# Point mutations in a minibinder against a COMM domain-containing protein

The target was a COMM domain-containing protein from Tetrapoda, or possibly one domain of it.

Target sequence: MAAAVVPETDSIRRAVLLLNAVDPGRFPRLLSRLLQRLHLKAETSFSEEEEEKLQIAFSLEKQDLHLVLEAISFILEQAVYHNLKPASLQQQLQSIHLDQDKAEAFASAWAAAGQETIEKFRQRVLTPQKVIFMF

Starting minibinder: SNLSPAELEEALFQIHKNYFLLEFGAYRMTRLEALRQGNMELSEAQREELARARFAIRAQFIRDLRALQ

A model of the two together, with the target as the first chain:
Amino acid sequence: MAAAVVPETDSIRRAVLLLNAVDPGRFPRLLSRLLQRLHLKAETSFSEEEEEKLQIAFSLEKQDLHLVLEAISFILEQAVYHNLKPASLQQQLQSIHLDQDKAEAFASAWAAAGQETIEKFRQRVLTPQKVIFMF
Amino acid sequence: SNLSPAELEEALFQIHKNYFLLEFGAYRMTRLEALRQGNMELSEAQREELARARFAIRAQFIRDLRALQ
Repeated sequence: MAAAVVPETDSIRRAVLLLNAVDPGRFPRLLSRLLQRLHLKAETSFSEEEEEKLQIAFSLEKQDLHLVLEAISFILEQAVYHNLKPASLQQQLQSIHLDQDKAEAFASAWAAAGQETIEKFRQRVLTPQKVIFMF
Repeated sequence: SNLSPAELEEALFQIHKNYFLLEFGAYRMTRLEALRQGNMELSEAQREELARARFAIRAQFIRDLRALQ
């Protein structure tokens, strides 16, 4: 078994419970939208209007929506930086008790857009912000 | 330096990749815990803990860059 890429902390367990309750019909589109924007860094967020629509679509209070979105972004970033294969991502997620339909949605979205996403991140890594390491 | 340009580029990529993995991971995990606690903002203790983690991560990043020479 490969080393755990997504640690099963209390926060991840809470996020997994919420993710398992999310409507499986709408979940793949959410993943695709987050993947498209993932390389723009954590500082890029949904507008208040977009968040309200997501709250309604998934029947989540604001705090739970943010927990879910943060967890998805974390999971996808781990897949990028560890260059996970879709099957490995699915296996990791099921080992932390994500339901099969959600884990398959992650794997499917990652199979469709993962290589493109990794290439976008490589470009950002190869041109790092000079201010960060010029201290 | 005895590294070819391609070898240097790859080594720099790996050092930067590891830095961003650790830094984004520390931020994400700290924010996830705050959100689990019902807080939209990090507490002062969480901000201090994250700052200490980031300092350590940046120190290792600088050491890795120096070792590349």

All structures and binding changes here were predicted by computation, and none was checked by experiment.

## M40E

With M40E in the binder, predicted affinity held steady, and the starting design remained the reference, the best design so far. Met40, in a binder loop, lay against the target's Lys62, Gln63 and His66. Glutamate gave up that packing for a hydrogen bond to His66, apparently an even trade.

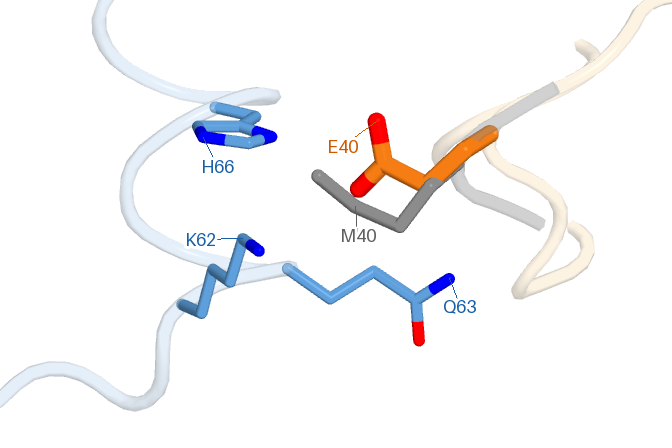
M40E beside target Lys62, Gln63 and His66, with the old side chain in gray, the new one in orange and target residues in blue. The close-ups each come from a single predicted structure, whose polar contacts are dashed; the description keeps to bonds found in a majority of the models.

## L21I

Introduced into the reference, L21I produced no net change in predicted binding. Leu21, on the binder's first helix, touched the target's Tyr81, while isoleucine also reached Glu77, Val80 and Phe121. The wider contact brought no clear benefit, and leucine stayed.

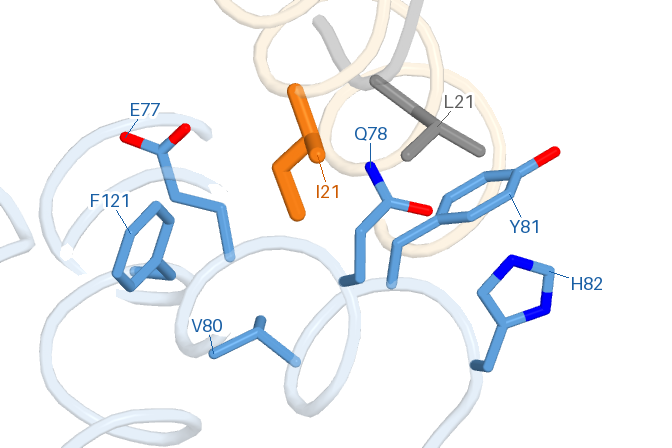
L21I with target Glu77, Gln78, Val80, Tyr81, His82 and Phe121.

## R36K

In the R36K mutant, modelled recognition of the target was intact. Arg36, late in the binder's first helix, rested against the target's Asp10, Ser11 and Arg14. Lysine lost the Arg14 contact but kept the others, along with the positive charge. The reference was unchanged.

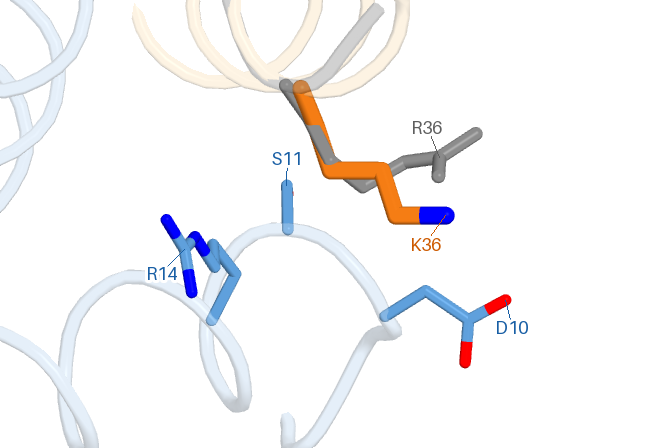
R36K with target Asp10, Ser11 and Arg14.

## L32M

Next came L32M, which enhanced predicted binding. Leu32, on the binder's first helix, contacted the target's Glu70 and Ala71. Methionine kept both and extended to Ile12, Leu67 and Phe74.

Methionine is longer and more flexible than branched leucine, which probably let it settle further into this largely hydrophobic patch. The mutant became the reference, so every later mutant carried Met32.

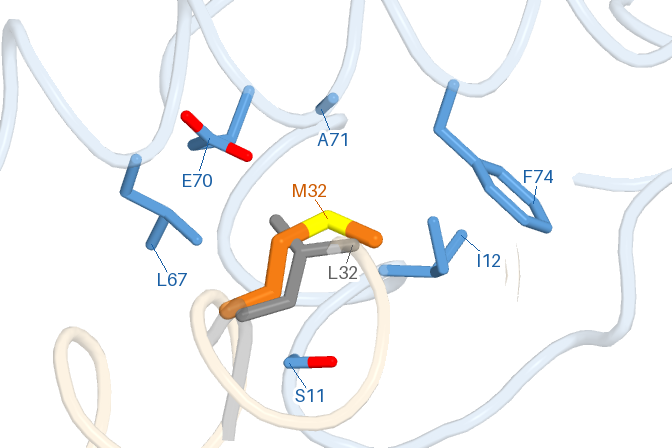
L32M among target Ser11, Ile12, Leu67, Glu70, Ala71 and Phe74.

## N18L

When the binder carried N18L, its predicted affinity fell. Asparagine and leucine at this first-helix position both lay against the target's Tyr81, but contacts elsewhere disappeared: binder Phe13 with target Leu126, binder Leu22 with target Tyr81, and binder Phe24 with target Glu77. Replacing the polar amide with a bulkier hydrocarbon may have shifted how the helix sat. Asn18 was retained.

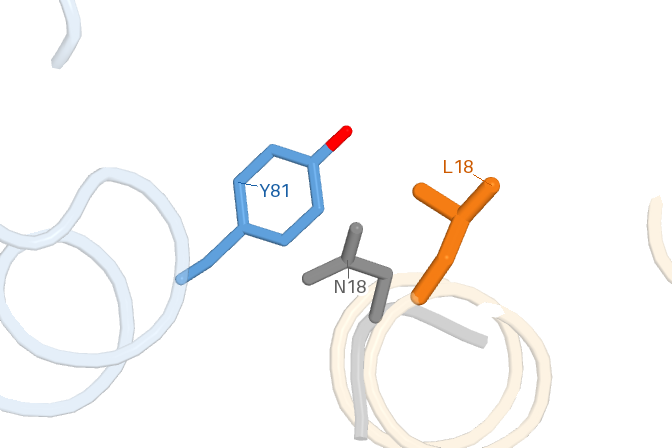
N18L next to target Tyr81.

## F61W

Placed in the reference, F61W left computed binding about where it was. Phe61, on the binder's second helix, had no consistent contact with the target. The larger tryptophan ring reached the target's Met134, but this seemingly peripheral contact added little, and the mutation was not kept.

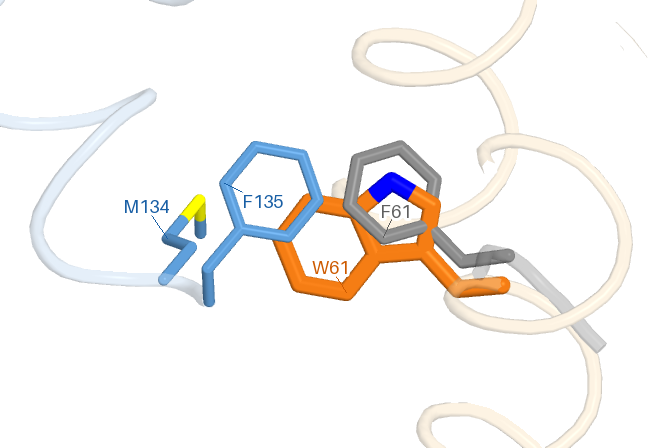
F61W with target Met134 and Phe135.

## E33Q

The E33Q mutant was predicted to recognize the target about as well as the reference. Both glutamate and glutamine at this first-helix position only grazed the target's Ser11. Nearby, binder Arg36 gained a salt bridge with target Asp10, and the backbone of binder Met32 gained a hydrogen bond to target Ser11, while the distant binder His16 lost target Val131. With no net advantage, Glu33 stayed.

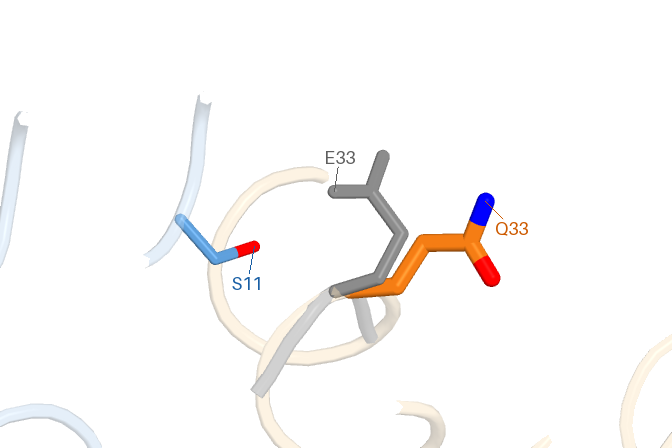
E33Q beside target Ser11.

## F13S

The next mutation, F13S, greatly diminished predicted binding. Phe13, on the binder's first helix, nestled against the target's Ile118, Arg122 and Leu126. With serine, the binder could not be placed reliably on the target, so there were no new contacts to interpret. A small polar side chain presumably could not cover the nonpolar surface that the ring had buried. Phe13 was kept.

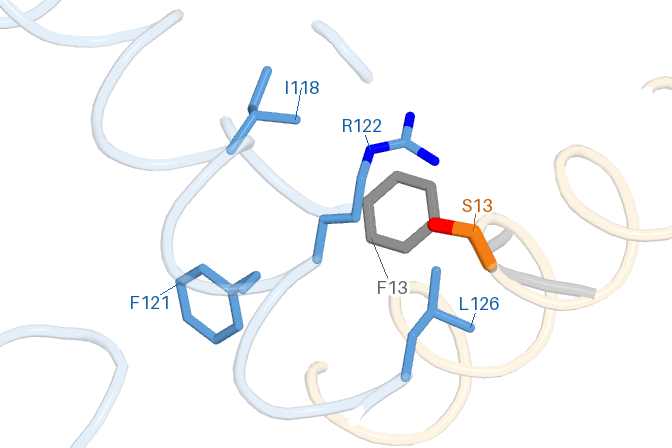
F13S laid onto the reference's pose, with target Ile118, Phe121, Arg122 and Leu126.

## H16Y

With H16Y, the binder's expected affinity was essentially unchanged. His16, on its first helix, touched the target's Val125, Val131 and Met134, of which tyrosine kept only Val125. Gains elsewhere may have compensated: binder Lys17 formed a hydrogen bond to the backbone of target Tyr81, and binder Phe20 and Phe24 met target Lys41. The reference stood.

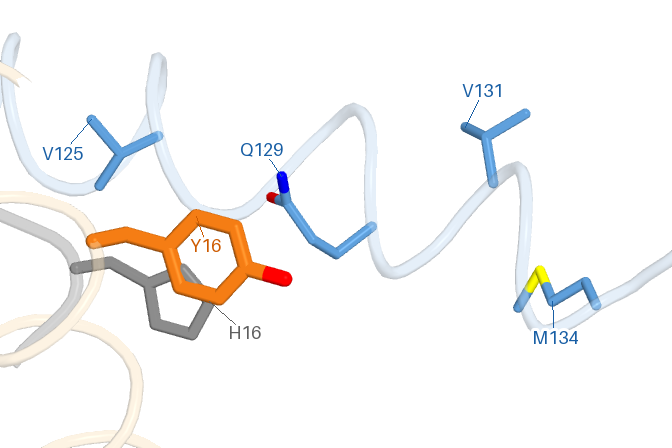
H16Y with target Val125, Gln129, Val131 and Met134.

## R36N

Introduced into the reference, R36N produced neither a clear gain nor a clear loss in modelled binding. Binder Arg36 here contacted the target's Asp10 and Ser11, and the shorter, neutral asparagine reached only Ser11. Together with R36K, this suggested that neither length nor positive charge was essential at this position. Arginine remained.

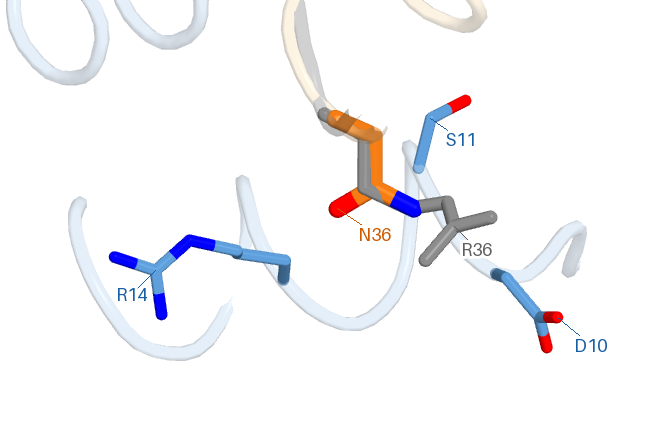
R36N with target Asp10, Ser11 and Arg14.

## F20H

In the F20H mutant, predicted recognition was preserved. Phe20, on the binder's first helix, leaned on the target's Phe121, Arg124 and Met134, whereas the smaller, more polar histidine made no lasting contact. Binder Phe13 picked up target Phe121 and binder Phe24 met target Lys41, though the contacts did not fully explain the tolerance. The mutation was not carried forward.

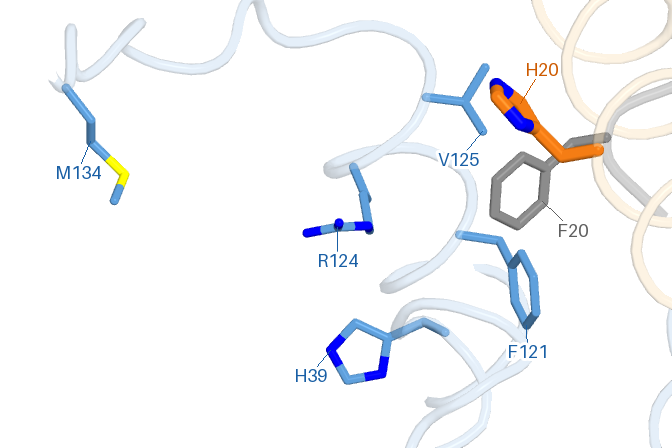
F20H with target His39, Phe121, Arg124, Val125 and Met134.

## F13R

F13R was examined next, and it sharply reduced computed binding. Where binder Phe13 had sat against the target's Ile118, Arg122 and Leu126, arginine left no trustworthy model of the complex. Since arginine is large, size alone was evidently not enough. Like serine, it lacks a hydrophobic ring, and its charge may also have been unwelcome beside target Arg122. The reference kept Phe13.

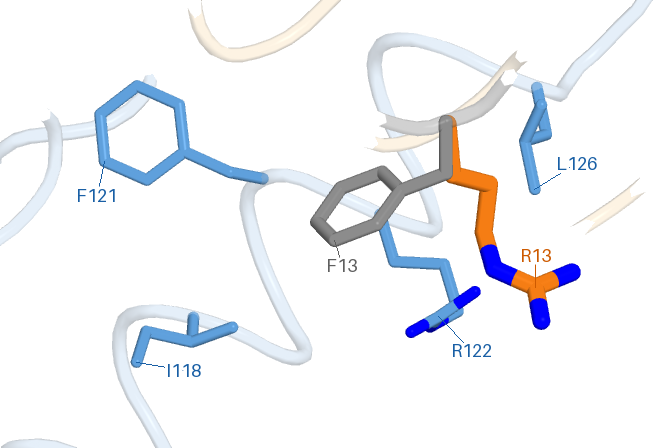
F13R laid onto the reference's pose, with target Ile118, Phe121, Arg122 and Leu126.

## I62V

When the binder carried I62V, its predicted affinity stayed level. Ile62, on the second helix, made no persistent contact, and the smaller valine merely brushed the target's Phe135. As with F61W, this part of the binder seemed to contribute little to the interface, and isoleucine stayed.

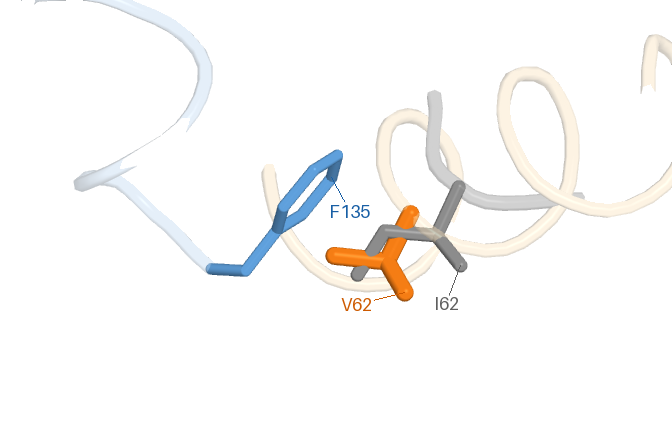
I62V near target Phe135.

## E10K

Added to the reference, E10K produced a loss in predicted binding. Glu10, early in the binder's first helix, formed a salt bridge with the target's Arg122. Lysine found no stable partner, and binder His16 also lost touch with target Val131. The likeliest cause was the charge reversal, which removed an attraction and put a positive group near a positive arginine. Glu10 was retained.

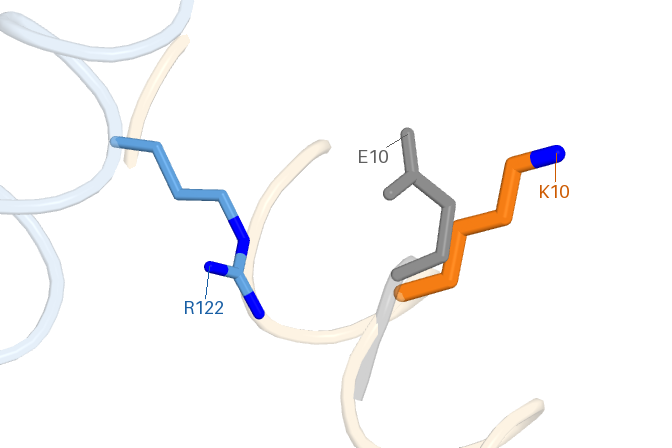
E10K beside target Arg122.

## F13Y

In the F13Y mutant, modelled recognition of the target held up. Tyrosine kept the contact with the target's Arg122 and exchanged Ile118 and Leu126 for Val125, while contacts around target Tyr81 rearranged. Set beside serine and arginine, this pointed to the aromatic ring as the important feature, with an added hydroxyl tolerated. Phenylalanine stayed in the reference.

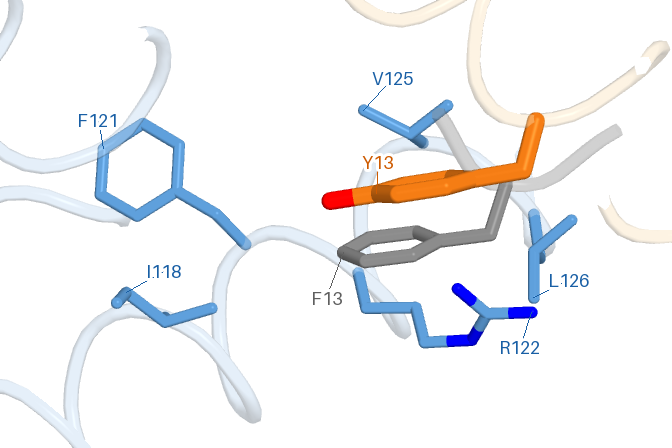
F13Y with target Ile118, Phe121, Arg122, Val125 and Leu126.

## L22D

When L22D was examined, predicted binding improved. Leu22, on the binder's first helix, lay against the target's Tyr81. Aspartate preserved that contact and added a hydrogen bond to the same tyrosine. Binder Lys17 also bonded to the Tyr81 backbone and binder Phe24 met target Lys41, although contacts with target Leu126 and Val131 were lost.

A carboxylate is a good acceptor for a tyrosine hydroxyl, something leucine cannot offer. Because the Lys17 and Phe24 contacts had also appeared in neutral mutants, aspartate's own hydrogen bond was the more plausible source of the gain. This mutant became the reference.

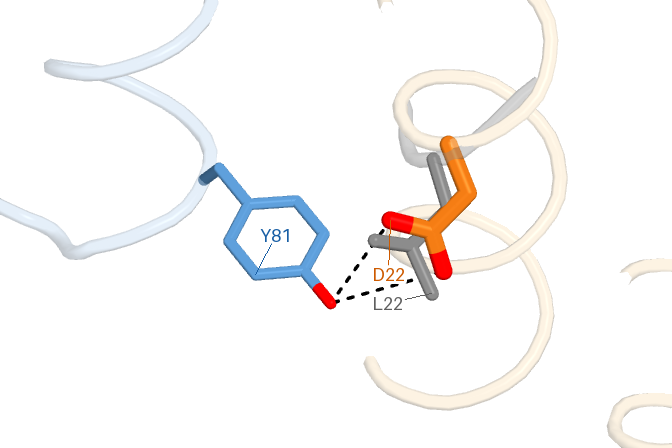
L22D next to target Tyr81.

## L32M+L22D

The best design overall carried L32M+L22D. It was predicted to bind far better than the starting design, and its interface was modelled with confidence.

Final sequence: SNLSPAELEEALFQIHKNYFLDEFGAYRMTRMEALRQGNMELSEAQREELARARFAIRAQFIRDLRALQ

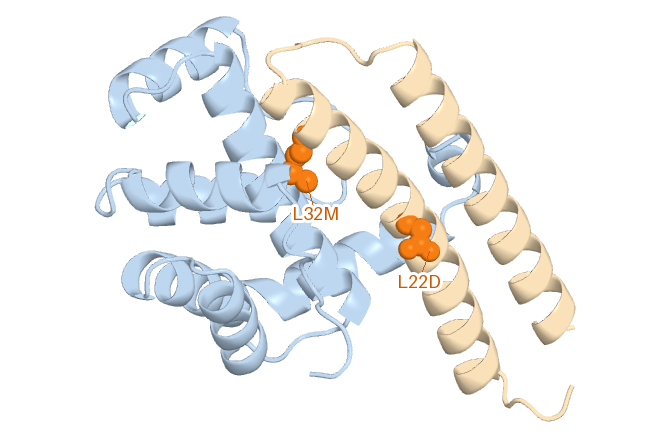
The whole final complex, with the target in pale blue, the binder in pale orange and the side chains of binder Asp22 and Met32 as orange spheres.

## What this target wants from a binder

The predictions favored an interface carried by the binder's long first helix. At one end, they called for an aromatic ring at position 13, facing the target's surface around Ile118, Arg122 and Val125, and an acidic residue at position 10 to pair with target Arg122.

In the middle, they favored polar side chains beside the target's Tyr81: asparagine at binder position 18 and a hydrogen-bonding aspartate at 22 each outranked leucine. Toward the other end, they preferred a long, flexible hydrophobic residue at position 32, where methionine reached the target's Ile12, Leu67 and Phe74. Binder Arg28 and Arg31 formed salt bridges with the acidic patch of target Glu70 and Glu77, although no mutant tested their importance.

Binder positions 16, 20, 21, 33, 36, 40, 61 and 62 tolerated the substitutions tried without clear benefit, even when new contacts appeared. The changes the predictions argued against were a small polar or positively charged residue at 13, a positive charge at 10, and leucine at 18 or 22.